The target is a sterile alpha motif-like domain-containing protein from Colwelliaceae.

Target sequence: MNEFYTWLLSQSGRNDIISDLASDVRQDSSFPLDSDNFTSLREYLENKGACPGALEALDEAWREFVEINTIKI

Starting minibinder sequence: SEEEERERAIERFLAEAYRLFDREFGLAAPGVRLEIVPLRRGDRIGIAITLVARGRKLSLYQEYSVEELAVAAPEIVEKFRRALAQ

Predicted complex (target, then binder):
């Protein structure tokens, strides 16, 4: 998950829901950098009371990150 | 409830998908890794899949209704099998 966190913070220059999420994550000193998988990370945000829009942004961010690191079929 | 139906559909899909991928690719083998992540897309279910096998890293993203998800796993596994055969 550290690679995803690093990538996400590098997206702060865009003007969309992903850059908004990146700002929220940067301010969260408890963000789980050592999480084993995306589901655990999503659960963290849900437990902190993230709004539906923030969870939607997280899901979209994960999708983009996976696509830059794999061959899409 | 609709949320409960959705959750059950996801659980059934995941169980079937992992079983079919294991049969096809051998998920216990070294160098084989599968991750399937259900994502919310309004009333639809997004399914993001990553497979590492035979030195390749492949991904697929598809969106389904609850009804479509119930029958999606074999088609998904077939797409990965075809991609790895190339």
């Amino acid at each position: 998950m550290n690679e995803f966190y690093t990538w996400l913070l590098s997206q702060s220059g865009r003007n969309d829901i992903i850059s908004d999420l990146a700002s929220d994550v940067r301010q969260d000193s408890s963000f789980p950098l050592d999480s084993d998988n995306f589901t655990s990370l999503r659960e963290y945000l849900e437990n902190k009371g993230a709004c539906p829009g923030a969870l939607e942004a997280l899901d979209e961010a994960w999708r983009e990150f996976v696509e830059i690191n794999t061959i899409k079929i | 409830s609709e949320e409960e139906e959705r959750e059950r559909a996801i659980e059934r899909f995941l169980a079937e998908a992992y079983r079919l991928f294991d049969r096809e690719f051998g998920l216990a083998a070294p160098g084989v890794r599968l991750e399937i992540v259900p994502l919310r897309r309004g009333d639809r279910i997004g399914i993001a899949i990553t497979l590492v096998a035979r030195g390749r890293k492949l991904s697929l993203y598809q969106e389904y209704s609850v009804e479509e998800l119930a029958v999606a796993a074999p088609e998904i596994v077939e797409k990965f099998r075809r991609a790895l055969a190339q």

All structures and effects on binding described here are computed predictions, not measurements.

The first trial introduces E7R in helix 1 of the binder. Predicted target engagement improves relative to the starting design. The mutation reverses a charge, but neither Glu7 nor Arg7 makes a persistent contact with the target, so the contacts do not explain the gain. The variant becomes the parent, meaning the best design so far, on which the next trial is built.

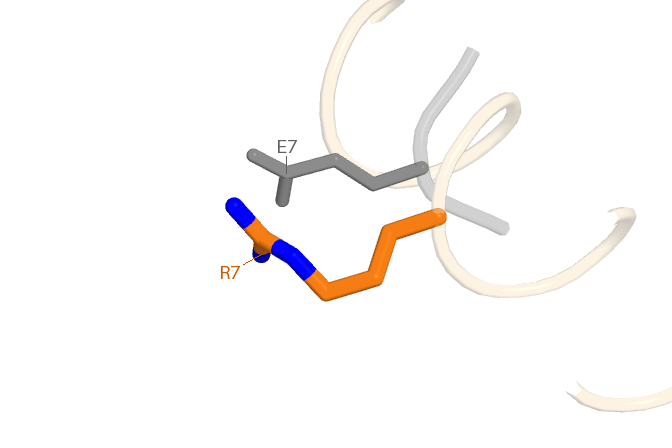
E7R, with no target residue near enough to draw; close-ups show the old side chain in gray, the new one in orange and target residues in blue. The close-ups each come from a single predicted structure, whose polar contacts are dashed; the text goes by what most predictions agree on, which may be fewer bonds.

For K57R, in binder strand 3, our model estimates essentially no change in binding, and the parent is kept. Lysine and arginine both rest against target Thr70 and form a main-chain hydrogen bond with target Ile71. Backbone pairing needs no particular side chain, which may be why the two long, basic residues serve equally well.

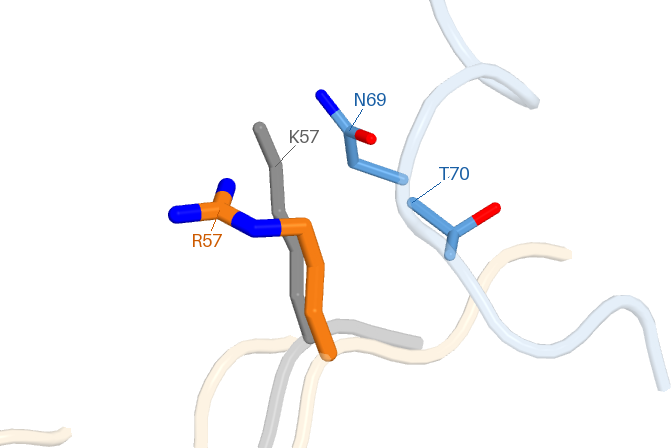
K57R beside target Asn69 and Thr70.

Relative to the parent, L39I in strand 1 is predicted to disfavor complex formation, and it is dropped. Binder Leu39 lies against target Phe38 and Asp59, whereas Ile39 meets target Asp59 and Arg63. Binder Glu35 also leaves target Trp62 and gains a hydrogen bond to the backbone of target Phe38. Moving the side-chain branch closer to the main chain may cost a useful nonpolar contact with that phenylalanine.

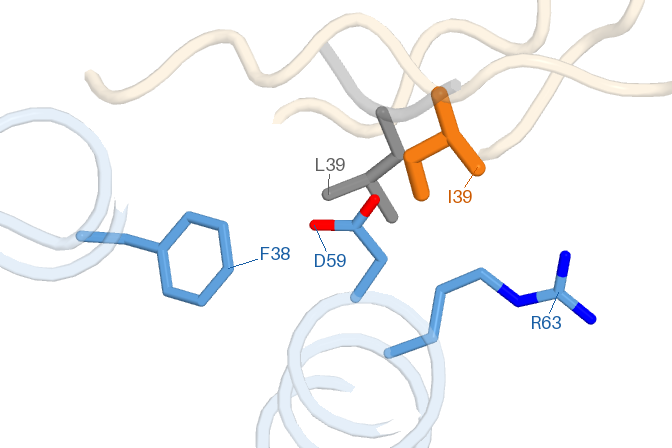
L39I with target Phe38, Asp59 and Arg63.

The next trial combines T50G in strand 2, L60I in strand 3 and F80M in helix 2. Predicted affinity falls far below that of the parent, which is retained. In the parent, Thr50 grazes target Val66, while Leu60 and Phe80 both contact target Ile73. The variant cannot be placed reliably on the target. Glycine may loosen the sheet, and the other mutations reshape a hydrophobic patch, but their effects cannot be separated.

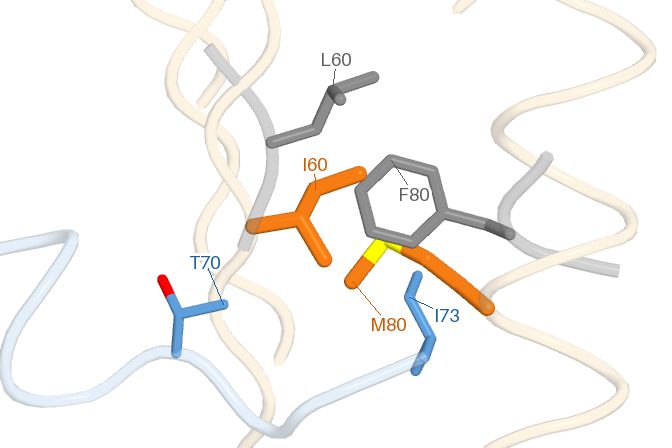
L60I and F80M near target Thr70 and Ile73.

With V37M in strand 1, modelled target engagement is reduced, and the parent stays. Met37 touches target Phe38 and Trp62, as valine does, but its neighbors rearrange. Binder Glu35 loses target Trp62 and binder Leu39 loses target Phe38, while binder Ala48 gains a contact with target Arg63. The longer, more flexible side chain may fit this aromatic surface less neatly.

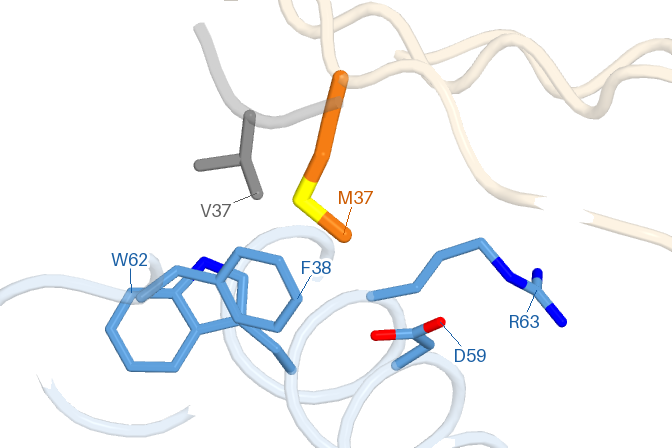
V37M among target Phe38, Asp59, Trp62 and Arg63.

For K79A in helix 2, our model estimates a large boost in binding, and the variant becomes the parent. Binder Lys79 only brushes target Ile73, whereas Ala79 packs against it, and the binder shifts on the target. Binder Glu35 now contacts target Asn37 and Phe38 and hydrogen-bonds to the latter's backbone. Binder Glu35 and Val37 both leave target Trp62, and binder Lys57 leaves target Thr70. Removing a long, charged side chain beside a hydrophobic target residue plausibly lets the whole interface settle differently.

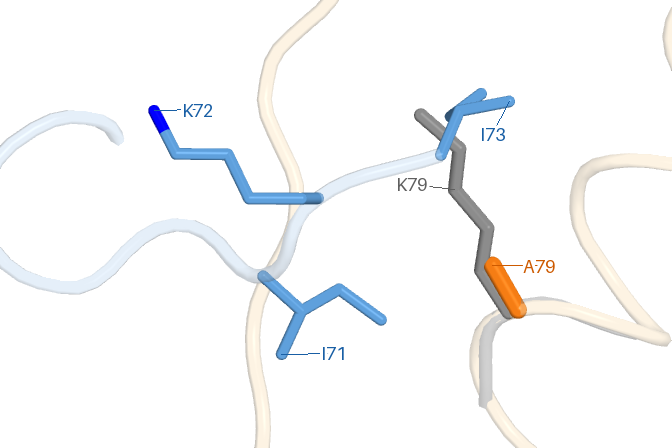
K79A with target Ile71, Lys72 and Ile73, the earlier binder superimposed on the new pose.

Q62L, in strand 3, is expected to disfavor complex formation relative to this new parent and is not adopted. Both side chains contact target Ile73. Binder Arg33 and Ser59 gain hydrogen bonds to target Asp36 and Thr70, respectively. However, binder Lys57 loses its salt bridge to target Asp36, binder Tyr61 its backbone hydrogen bond to target Thr70, and binder Glu75 its contact with target Ile73. These losses may outweigh any benefit of a more hydrophobic side chain.

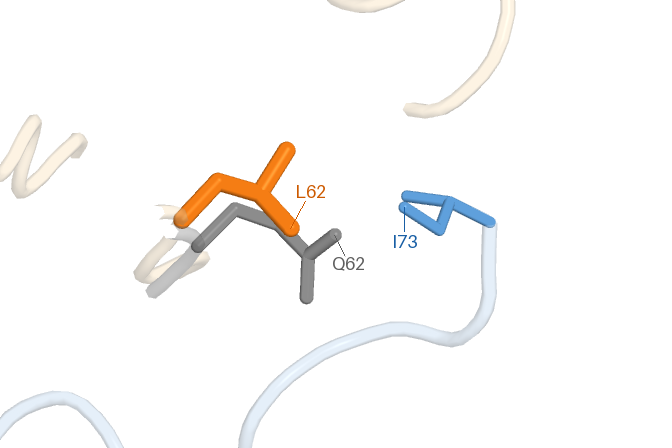
Q62L next to target Ile73.

E35R, A48R and K57L are tried together, in strands 1, 2 and 3. Computed affinity declines steeply, and the set is discarded. In the parent, Glu35 hydrogen-bonds to target Phe38 and Thr39, Ala48 sits against target Val66, and Lys57 forms salt bridges with target Glu3 and Asp36. No dependable bound arrangement emerges for the variant. Loss of the hydrogen-bond acceptor, crowding at the alanine site and removal of the lysine charge could each contribute.

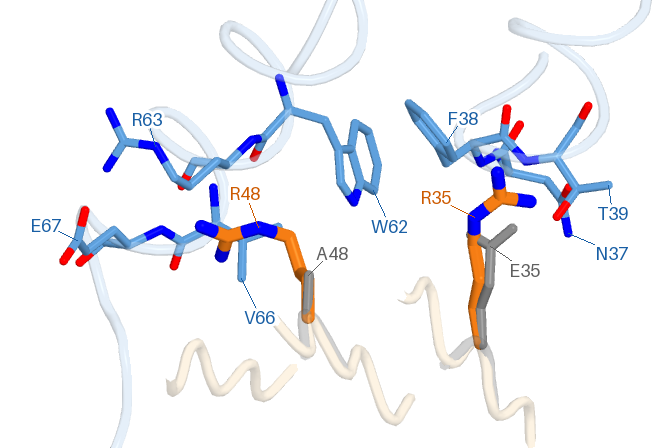
E35R and A48R overlaid on the parent's pose, with target residues including Phe38, Thr39, Trp62 and Val66.

V37L in strand 1 sharply reduces predicted target engagement, so valine is retained. Binder Leu37 still contacts target Phe38, and the only interaction lost is a hydrogen bond from binder Ser59 to the backbone of target Val66, which hardly explains so large an effect. Taken with V37M, the result suggests that this site suits a compact, beta-branched residue, a type that also favors strand conformations.

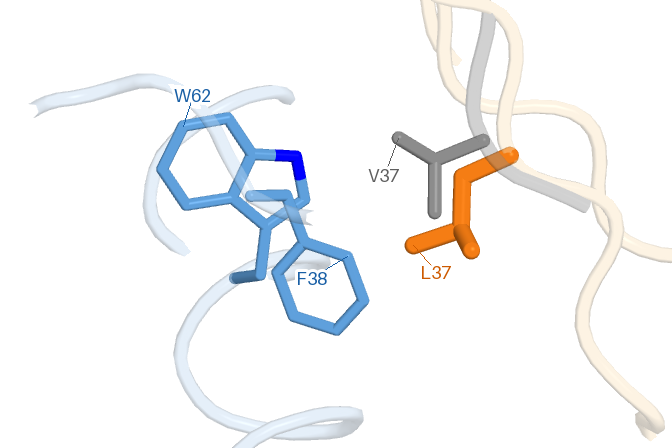
V37L facing target Phe38 and Trp62.

For the combination V37S, Y61R and F80I, our model estimates greatly diminished binding, and the parent stands. The original binder residues span the interface: Val37 meets target Phe38, Tyr61 in strand 3 lies along target Arg63 and Glu67, and Phe80 meets target Ile71. The variant's placement is too uncertain to assign contacts. It gives up nonpolar surface at all three sites and may bring a positive charge near target Arg63, but no single mutation can be blamed.

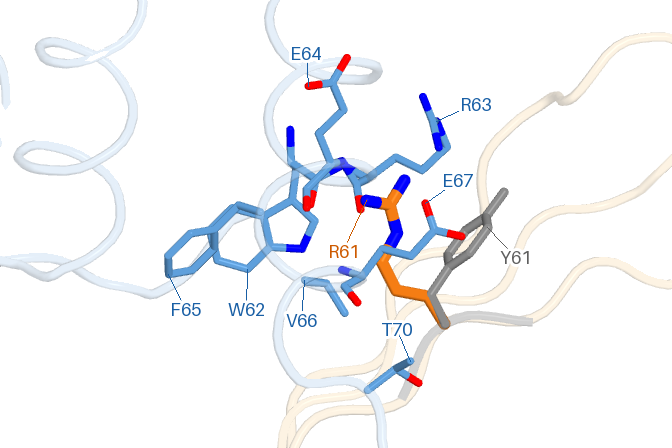
Y61R overlaid on the parent's pose, with target residues including Arg63, Val66, Glu67 and Thr70.

Relative to the parent, A83W in helix 2 is predicted to leave complex formation about the same, and it is not carried forward. Binder Trp83 keeps alanine's contact with target Ile71, extends to target Lys72 and hydrogen-bonds to that residue's backbone. Meanwhile, binder Ser59 loses its hydrogen bond to target Val66. There seems to be room for a large ring here, though the gains and the loss may cancel.

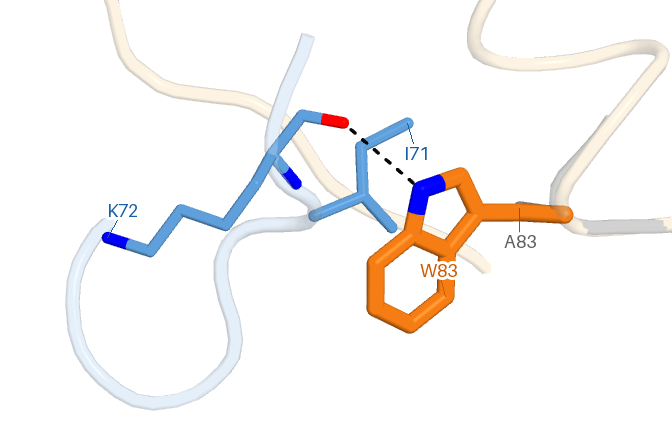
A83W alongside target Ile71 and Lys72.

E35S in strand 1 brings a large decline in predicted affinity and is rejected. Binder Glu35 nestles against target Asn37 and Phe38, with hydrogen bonds to the backbone of target Phe38 and Thr39 and to the threonine side chain. Ser35 makes no lasting contact. The salt bridge from binder Lys57 to target Asp36 also disappears, as does the bond from binder Ser59 to target Val66. Serine is probably too short to replace a carboxylate that accepts hydrogen bonds at the start of a target helix.

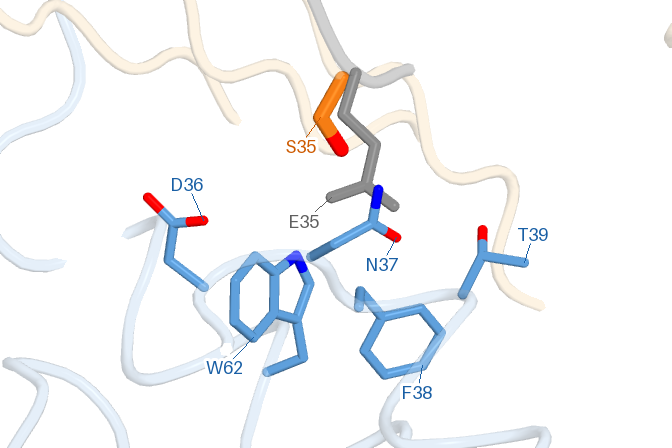
E35S with target Asp36, Asn37, Phe38, Thr39 and Trp62.

When E35D is joined by S59Y and L60Y in strand 3, modelled target engagement is reduced, and the parent is unchanged. Binder Asp35 only skims the site that glutamate occupies. Binder Tyr59 trades serine's hydrogen bond to target Val66 for one to target Glu3 and packs against target Phe65, Val66 and Asn69. Binder Tyr60 keeps leucine's contacts with target Ile71 and Ile73. Elsewhere, binder Tyr61 gains target Val66, while binder Lys57 and Gln62 lose target Glu3 and Ile73, respectively. The shorter acid is a plausible liability given E35S, although this trial does not isolate it.

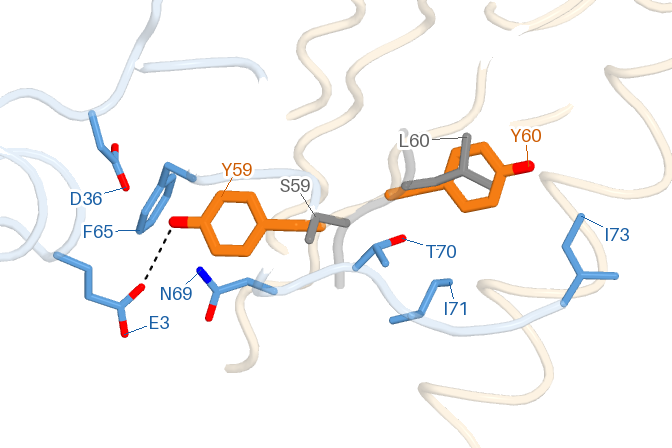
S59Y and L60Y with target residues including Glu3, Phe65, Asn69, Ile71 and Ile73.

For R33M and E35A in strand 1 together with K57T, our model estimates much weaker binding, and none is kept. Binder Met33 scarcely reaches target Asp36, with which arginine forms a salt bridge. Binder Ala35 loses the glutamate's hydrogen bonds, and Thr57 loses the lysine's salt bridges to target Glu3 and Asp36. Binder Val37 gains target Trp62, but binder Ser59 and Glu75 lose their links to target Val66 and Ile73, respectively. Dismantling the polar cluster as a whole probably accounts for the drop.

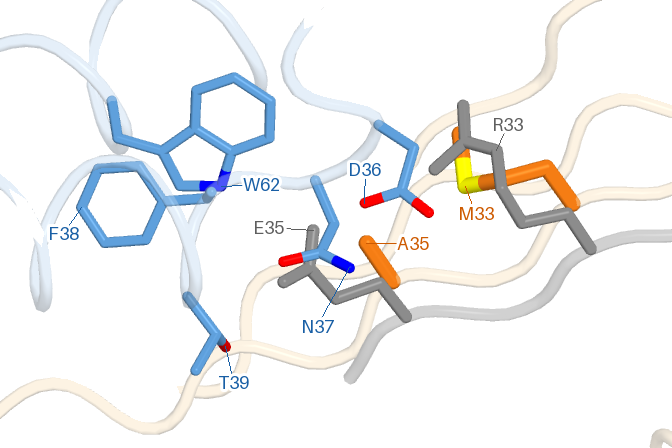
E35A and R33M near target Asp36, Asn37, Phe38, Thr39 and Trp62.

R41E, in strand 1, is expected to leave complex formation largely unaffected, so arginine stays. Binder Arg41 forms a salt bridge with target Glu60 while lying against the like-charged target Arg63. Glu41 inverts this arrangement, pairing with the arginine and approaching the glutamate. Either charge meets both attraction and repulsion, which likely explains the even result.

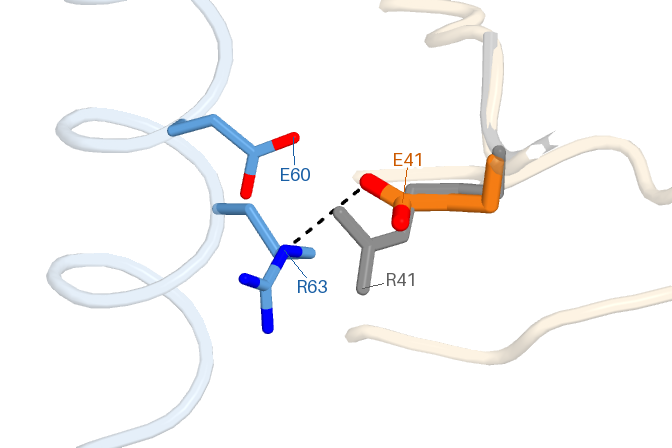
R41E with target Glu60 and Arg63.

Another trial combines E35F, the reversion A79K and A83I. Computed affinity drops far below the parent's, and the variant is set aside. Its contacts are unknown because no reliable complex is obtained. Phenylalanine cannot reproduce the side-chain hydrogen bonds of binder Glu35, lysine undoes the earlier change beside target Ile73, and isoleucine adds bulk beside target Ile71. Earlier single mutations cast suspicion on the first two changes without establishing their shares.

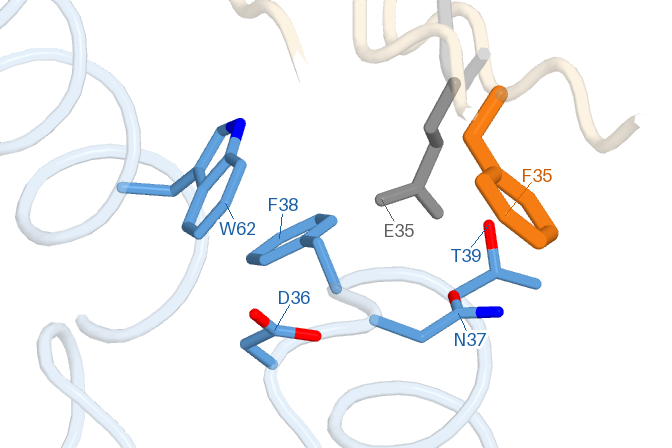
E35F with target Asp36, Asn37, Phe38, Thr39 and Trp62.

L51F in strand 2 is then tried with S59Y and Q62L. Predicted target engagement improves, and all three pass into the new parent. Binder Tyr59 again replaces serine's bond to target Val66 with one to target Glu3, lies against target Phe65, Val66 and Asn69, and preserves backbone pairing with target Ile71. Binder Tyr61 gains target Val66, and binder Leu62 keeps glutamine's contact with target Ile73. Binder Glu75 and Ala79 lose that isoleucine, and binder Lys57 loses target Glu3. Neither residue at binder position 51 steadily touches the target. The added aromatic packing is an attractive explanation, but S59Y is never tested alone, and the earlier decline with Q62L suggests that context matters.

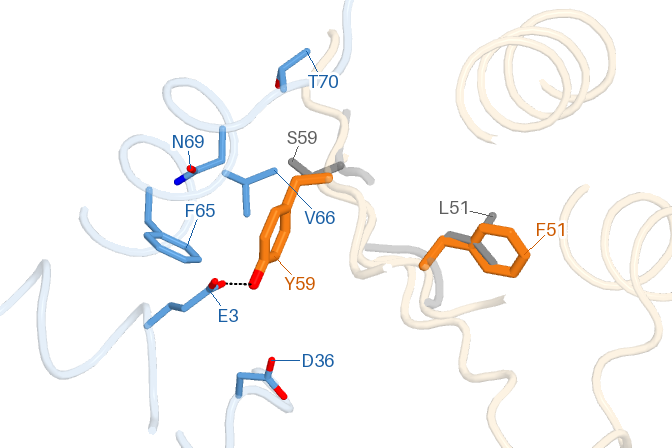
S59Y and L51F with target Glu3, Asp36, Phe65, Val66, Asn69 and Thr70.

For A83V in helix 2, our model estimates no appreciable change in binding, and the parent is kept. Valine contacts target Ile71 just as alanine does, and binder Ala79 regains its contact with target Ile73. As with A83W, extra bulk here appears to be tolerated without being rewarded.

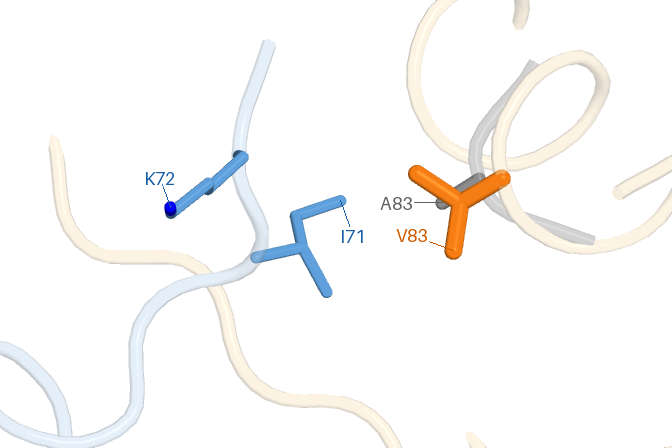
A83V beside target Ile71 and Lys72.

The best design overall carries E7R, L51F, S59Y, Q62L and K79A. It is predicted to bind far better than the starting design, and its interface is modelled with confidence.

Final sequence: SEEEERRRAIERFLAEAYRLFDREFGLAAPGVRLEIVPLRRGDRIGIAITFVARGRKLYLYLEYSVEELAVAAPEIVEAFRRALAQ

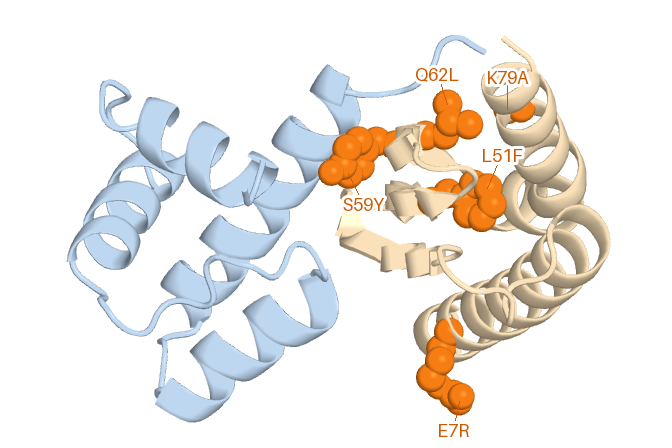
The whole final complex, with the target in pale blue, the binder in pale orange and side chains that differ from the start as orange spheres.

The predictions favor a binder whose strand 3 pairs with the backbone of target Ile71 and whose nonpolar side chains gather around target Ile71 and Ile73. Binder Leu58, Leu60, Leu62, Phe80 and Ala83 supply that surface, with alanine strongly preferred to lysine at nearby position 79. Binder Tyr59 and Tyr61, together with the small Ala48, cover the target helix from Arg63 to Asn69. Support for binder Phe51, Tyr59 and Leu62 applies only to the set, and Arg7 is favored for reasons the contacts do not reveal.

On binder strand 1, the predictions favor a glutamate at position 35, long enough to hydrogen-bond to target Phe38 and Thr39, a compact valine at 37 against target Phe38, and leucine over isoleucine at 39. Basic residues at binder positions 33 and 57 complement target Asp36, although their charges are removed only in combined trials. Reversing the charge at binder position 41 or enlarging position 83 offers no predicted benefit. The changes to avoid are shortening binder Glu35 or removing its carboxylate, lengthening Val37, restoring lysine at position 79, and replacing several of the binder's hydrophobic contact residues at once.